A nanobody against bacterial 4a-hydroxytetrahydrobiopterin dehydratase

The target is a bacterial 4a-hydroxytetrahydrobiopterin dehydratase: MPQIPGWNIIEVDGIEQLTCSFAFKDYLSALNFVNQVANLAEEEDHHPEILLEWGKVTVSWWSHKIKGLHKNDLIAAAKTDSLFSE

The starting design is a nanobody (VHH): QVQLQESGGGLVQPGGSLRLSCAASGSISGVAVAGWYRQAPGKQREPVAISRGGGITNYAEPVKGRFTISRDNAQNKVYLQMNSLKPEDTAVYYCWLLFFDDPDDSWGQGTQVTVSS

Here is the predicted structure of the unmutated complex.
């Protein structure tokens, strides 16, 4: 799996995750993005960690079953990017 | 089963420009991520330029401001415009595509770029 700049690989408790932060003008714009990612997660039955901060959302994808990264996490990351297009 | 073929490499003097082209054997409208990677002799393959969803692009620090990734869905091509080339840019350049509906990614076979006086 090649590195994709913009989505970083981090290790949390021995589990690799794909993580990216997205910037917004205010808290409510960031919350709207959180809701869009949540809807994506429900549609895909694949759920990320989402951290909401003022003007910033951090999304981390990983595959629980294998406790690590799979190509499906790359697809989820790409779909997350498409939600941000504003 | 999409096959990729890079072209546009060659020998160029420092400060010169090249435009790499990646021709896909099928439609690229469903591409989730398009990228250019490079591998210099004795080094690992590294990312150079990435086009992600939402119009997001990312560049490796050494090439920021000099390289531009783009794509033409009508011609099924992805491009890398390389300006102000330096000897450090000498490498084999590879095209890489990841599709939304197909977890199998695709790599090209590479094109050599040599920057030398």
């Amino acid at each position: 799996m090649p590195q994709i700049p913009g989505w970083n690989i981090i290790e949390v408790d021995g589990i690799e995750q794909l993580t990216c932060s997205f910037a917004f003008k205010d808290y409510l714009s960031a919350l709207n993005f959180v809701n869009q990612v949540a809807n994506l997660a429900e549609e895909e039955d694949h759920h990320p960690e989402i951290l909401l901060e003022w003007g910033k959302v951090t999304v981390s994808w990983w595959s629980h079953k294998i406790k690590g990264l799979h190509k499906n996490d790359l697809i989820a990351a790409a779909k997350t990017d498409s939600l941000f297009s504003e | 089963q999409v096959q990729l073929q890079e072209s546009g490499g060659g020998l160029v003097q420092p400060g010169g420009s090249l435009r790499l082209s990646c021709a896909a054997s099928g439609s690229i409208s469903g591409v989730a991520v398009a990228g250019w990677y490079r591998q210099a002799p004795g080094k690992q393959r590294e990312p150079v330029a990435i086009s992600r969803g939402g119009g997001i692009t990312n560049y490796a620090e050494p090439v920021k401001g000099r390289f531009t990734i783009s794509r033409d869905n009508a011609q099924n091509k992805v491009y890398l415009q390389m300006n102000s080339l330096k000897p450090e840019d000498t490498a084999v350049y590879y095209c890489w595509l990841l599709f939304f509906d197909d977890p199998d990614d695709s790599w090209g076979q590479g094109t050599q770029v040599t920057v030398s006086s």

The binder straddles the target's N-terminal loop and a helix. Its Y37, P47, I50, N58, W96 and W107 gather around target residues P2 to P5. Along the helix, CDR3 residues L98 and F100 cover target L74, I75, A78 and K79. Salt bridges join binder R52 to target D81 and binder D105 to target K71. Numbering is sequential along each chain and follows no antibody scheme.

All structures and effects on binding are a model's predictions, presumably sensible but never measured.

1. N58S, in CDR2, ranks far lower than the starting design. The asparagine rests against target P5, and the shorter serine may offer less contact there. The variant cannot be placed reliably on the target, however, so the cause is uncertain.

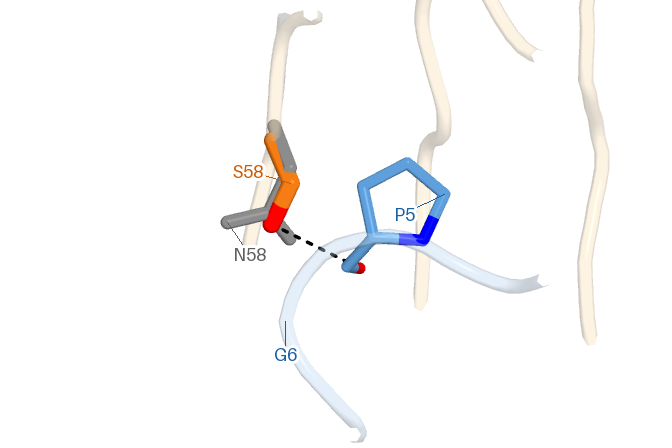
N58S near target P5 and G6, with the old side chain gray, the new one orange and target residues blue. Only one of the repeated predictions is pictured each time, with dashes for its possible hydrogen bonds; some don't hold up in repeat predictions, and the text doesn't count them.

2. G54D in CDR2 with D104E in CDR3 brings a large predicted loss. The glycine grazes target D81, S82 and S85, and D104 grazes target K71. The variant has no dependable placement. A new carboxylate could repel target D81, but neither edit is tested alone.

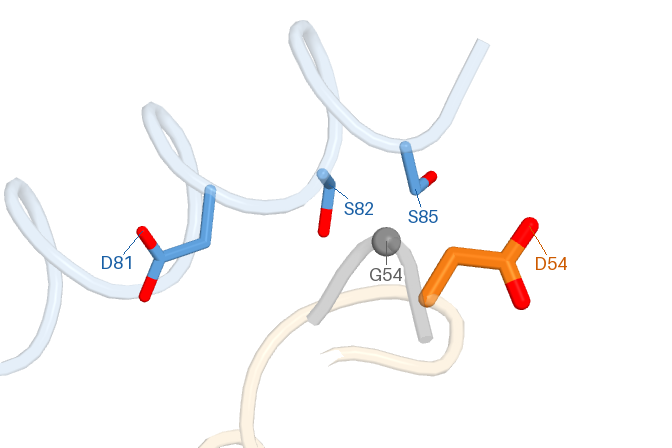
G54D beside target D81, S82 and S85.

3. V33F in CDR1 with D104P outperforms the start by a wide margin in silico and becomes the incumbent. Valine scarcely reaches target I4 and A78, whereas phenylalanine lies against I4, L74, A77 and A78, spanning loop and helix. Position 104 stays marginal, though binder D105 loses its salt bridge to target K71 and the P103 backbone gains a hydrogen bond to that lysine. Hydrophobic filling is a plausible explanation, but proline may also help by shaping CDR3.

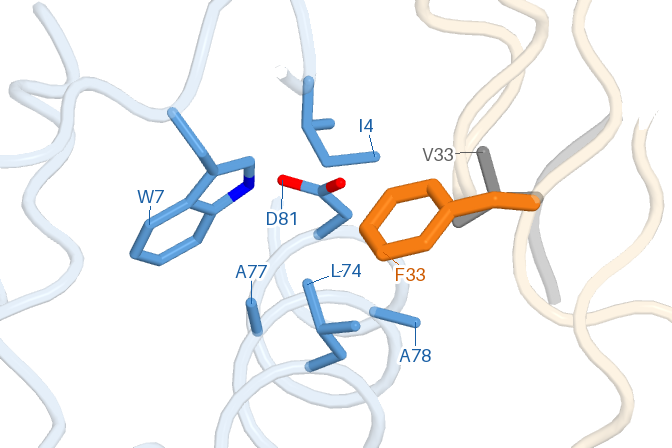
V33F among target I4, W7, L74, A77, A78 and D81.

4. P103S, in CDR3, is computed to be favorable and is carried forward. Both residues hydrogen-bond to target K71 through the backbone, so the contacts do not explain the gain. Serine may relieve the constraint of consecutive prolines.

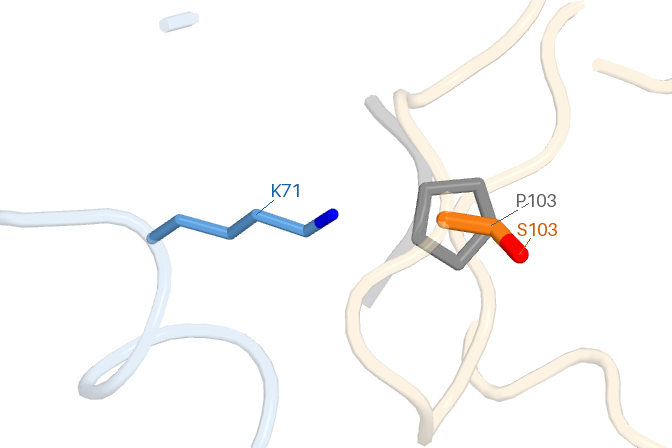
P103S beside target K71.

5. With F33I and S103P, predicted affinity falls steeply. Isoleucine keeps target I4 and A78 but gives up L74 and A77, and binder I50 also loses target I4. The backbone bond from position 103 persists. Reduced packing may contribute, but the variant also undoes the preceding favorable edit.

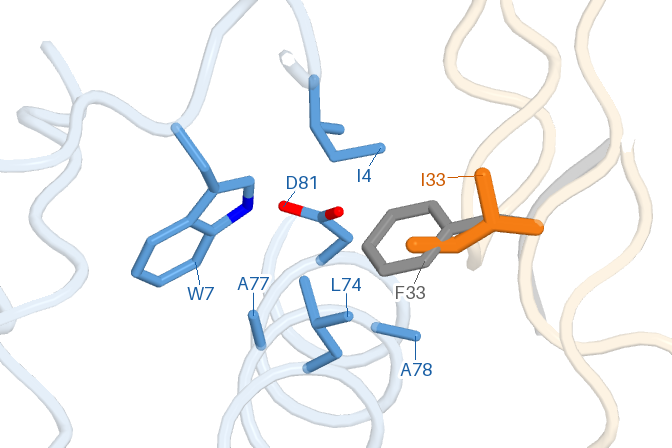
F33I among target I4, L74, A77 and A78.

6. The CDR2 pair R52Q and G54L underperforms severely in silico. In the incumbent, arginine lies against target G6 and pairs with target D81, while G54 skims the helix. Glutamine cannot supply the charge and leucine may crowd the surface, although no reliable complex is available to confirm either idea.

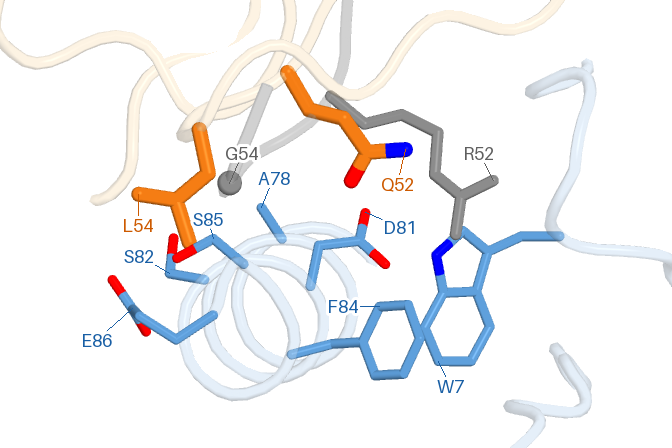
R52Q and G54L laid onto the earlier design's pose, near target D81, S82 and S85.

7. R52N alone ranks far below the incumbent. The short, neutral asparagine only brushes target A78, D81 and S82, and the salt bridge disappears. Binder I56 shifts from target D81 to S85, and binder F33 loses target A77. Both the reach and the charge of arginine appear to matter.

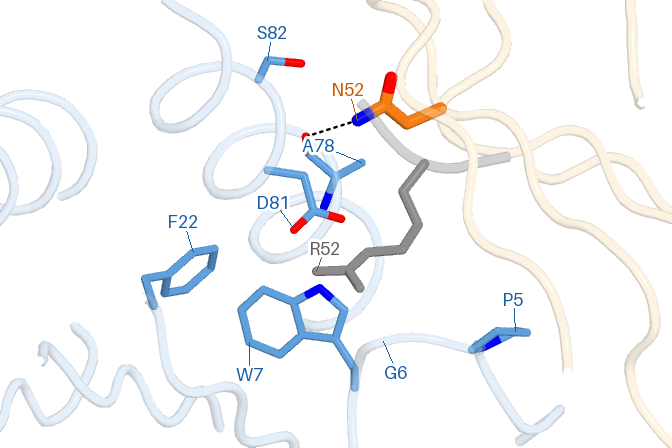
R52N near target G6, A78, D81 and S82.

8. G53Y in CDR2 with D101T in CDR3 is computed to be unfavorable. Both original residues are peripheral. Tyrosine now leans on target S82, and the threonine backbone bonds to target K71. Binder F33 gains target W7, while contact with target G6 passes from binder R52 to N58. These mostly added contacts leave the loss unexplained.

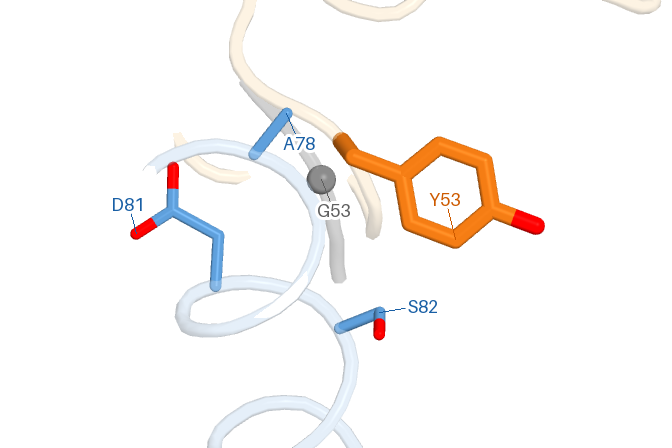
G53Y beside target A78, D81 and S82.

9. I50V with N58S, both in CDR2, yields a predicted gain, and this variant becomes the incumbent. The smaller residues keep their partners: target I4 and P5 for valine, P5 for serine. The binder's G54 backbone gains a hydrogen bond to target S82, while its P47 releases target Q3. Trimming may let CDR2 settle differently. Since N58S alone fares poorly in the starting design, its effect seems to depend on its surroundings.

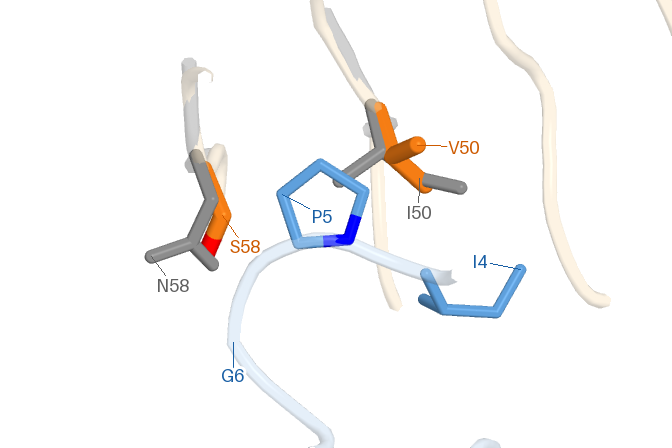
I50V and N58S against target I4, P5 and G6.

10. G54D with the CDR3 edit W96V ranks far lower. In the incumbent, G54 bonds to target S82 and W96 covers target P2 and I4; the variant finds no trustworthy arrangement. Losing the broad aromatic surface, placing an acid near target D81, or both could be responsible.

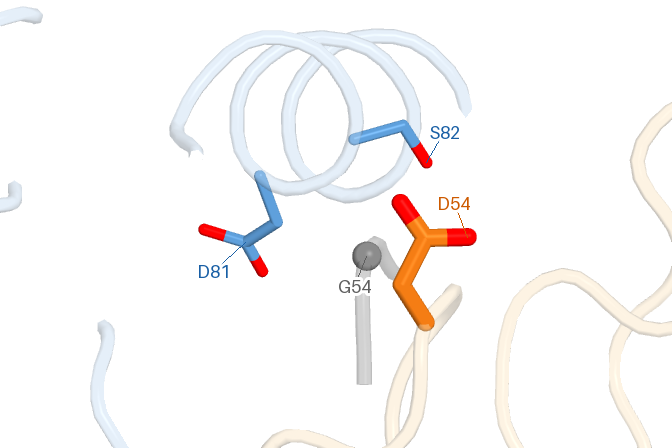
G54D beside target D81 and S82.

11. F100L and S103Q, in CDR3, leave predicted affinity about level, and the incumbent stays. Phenylalanine touches target I75, A78 and K79, whereas leucine keeps only K79. Glutamine preserves the backbone bond to target K71. The ring at position 100 seems dispensable, at least in this pairing.

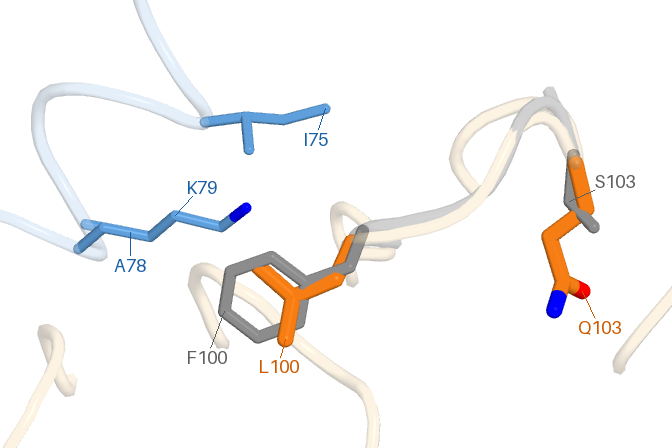
F100L and S103Q, with target I75, A78 and K79.

12. R52P is computed to be strongly unfavorable. Proline still touches target D81 but cannot pair with its charge. Binder F33, G54 and I56 lose their interactions with target L74, S82 and D81, respectively. New contacts, including a hydrogen bond from binder S58 to the target P5 backbone, apparently cannot compensate.

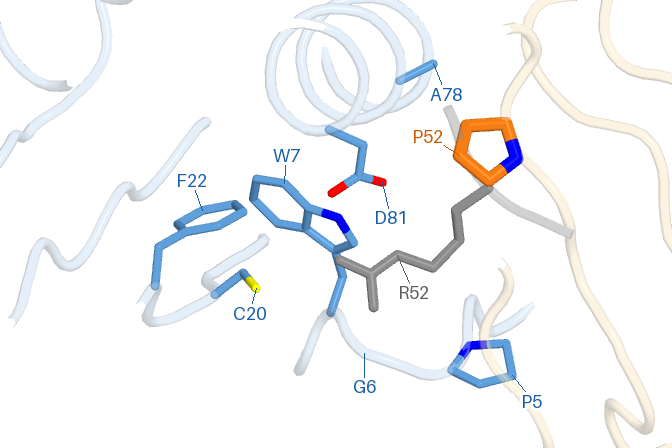
R52P near target P5, G6, A78 and D81.

13. Combining G54F and S58D makes predicted affinity fall sharply. Phenylalanine forfeits the backbone bond to target S82 and merely grazes S85, while aspartate contacts target G6 as well as P5. The lost bond, or the cost of removing water from a carboxylate against an uncharged loop, may explain the result.

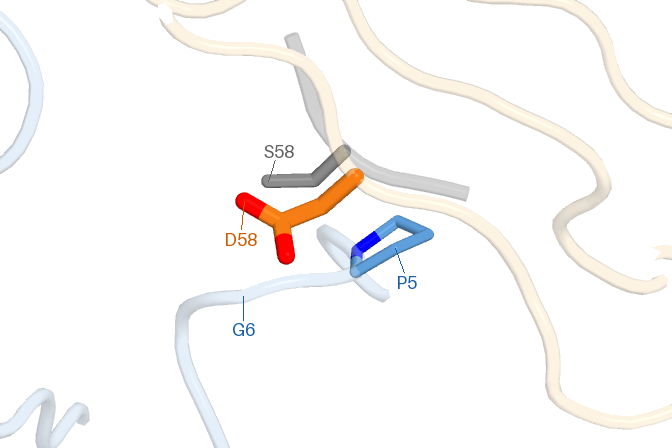
S58D beside target P5 and G6.

14. F33I with S58N ranks about even with the incumbent and is not kept. Isoleucine retains target I4 and A78 but loses W7, L74 and A77. Asparagine stays on target P5, and the binder's D102 backbone gains a bond to target K71. The contrast with variant 5 suggests that losing the ring can be tolerated or offset in some settings.

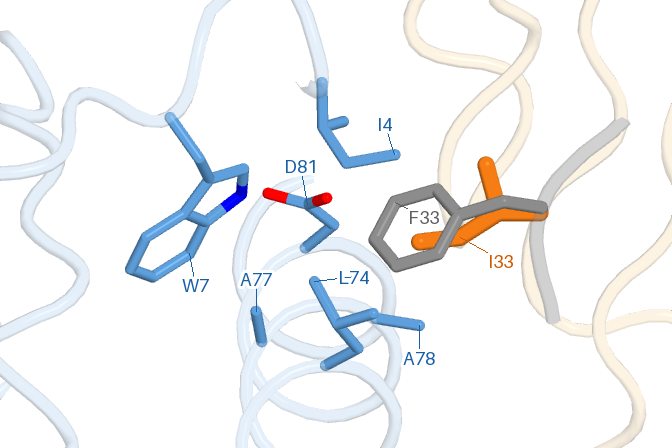
F33I among target I4, W7, L74, A77 and A78.

15. R52D with G53Y produces a large predicted loss. Aspartate replaces the salt bridge with a like charge near target D81. Tyrosine gains target A78 and K79, but binder F33, G54 and F100 lose their interactions with target A77, S82 and A78, respectively. Repulsion is a likely contributor, though the tyrosine may share the blame.

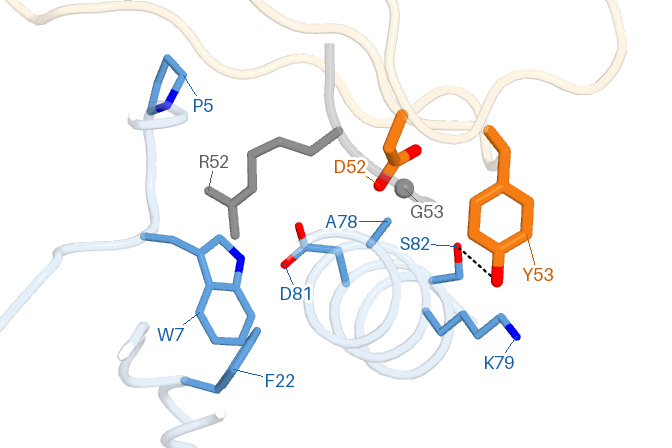
R52D and G53Y near target A78, K79, D81 and S82.

16. A32S in CDR1 with V50I underperforms the incumbent in silico. Position 32 remains at the fringe, near target A78, and isoleucine meets target I4 and P5 just as valine does. Binder P47 regains target Q3. The contacts offer no clear cause; a preference for valine would agree with variant 9, but is never isolated.

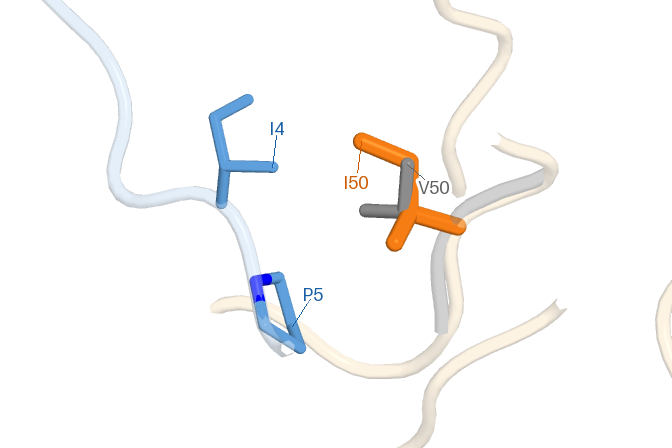
V50I against target I4 and P5.

The best design overall is variant 9, which carries V33F, I50V, N58S, P103S and D104P. It ranks far higher than the start, and its interface is predicted with confidence.

Final sequence: QVQLQESGGGLVQPGGSLRLSCAASGSISGVAFAGWYRQAPGKQREPVAVSRGGGITSYAEPVKGRFTISRDNAQNKVYLQMNSLKPEDTAVYYCWLLFFDDSPDSWGQGTQVTVSS

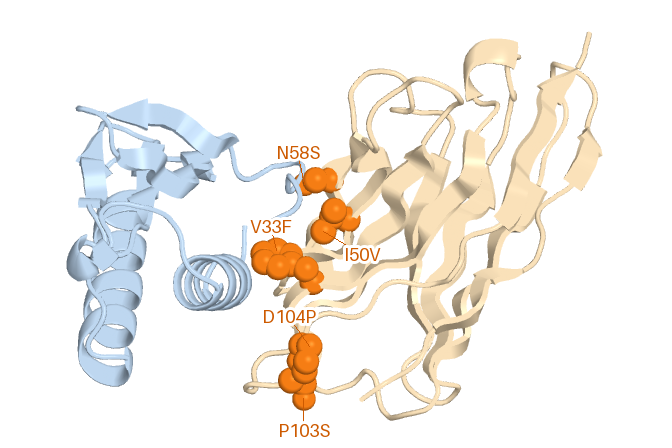
The final complex, with the target pale blue, the binder pale orange and side chains that differ from the start as orange spheres.

The predictions favor a binder that holds the target's loop and helix together. The clearest preference is for a long, positive side chain at binder position 52, opposite target D81: every variant lacking that arginine ranks far lower. Position 33 suits a hydrophobic residue between target I4 and A78, with phenylalanine reaching furthest and isoleucine tolerated in one setting. Binder Y37, W96 and W107 supply aromatic surfaces around target P2, while the compact V50 and S58 are favored as a pair beside target P5.

Backbone hydrogen bonds complete the modelled interface, from binder G54 to target S82 and from CDR3 to target K71, with serine preferred over proline at binder position 103. On the weaker evidence of paired edits, the predictions argue against bulky or acidic replacements for binder G54, tyrosine in place of G53, an acid at position 58 and shrinking W96.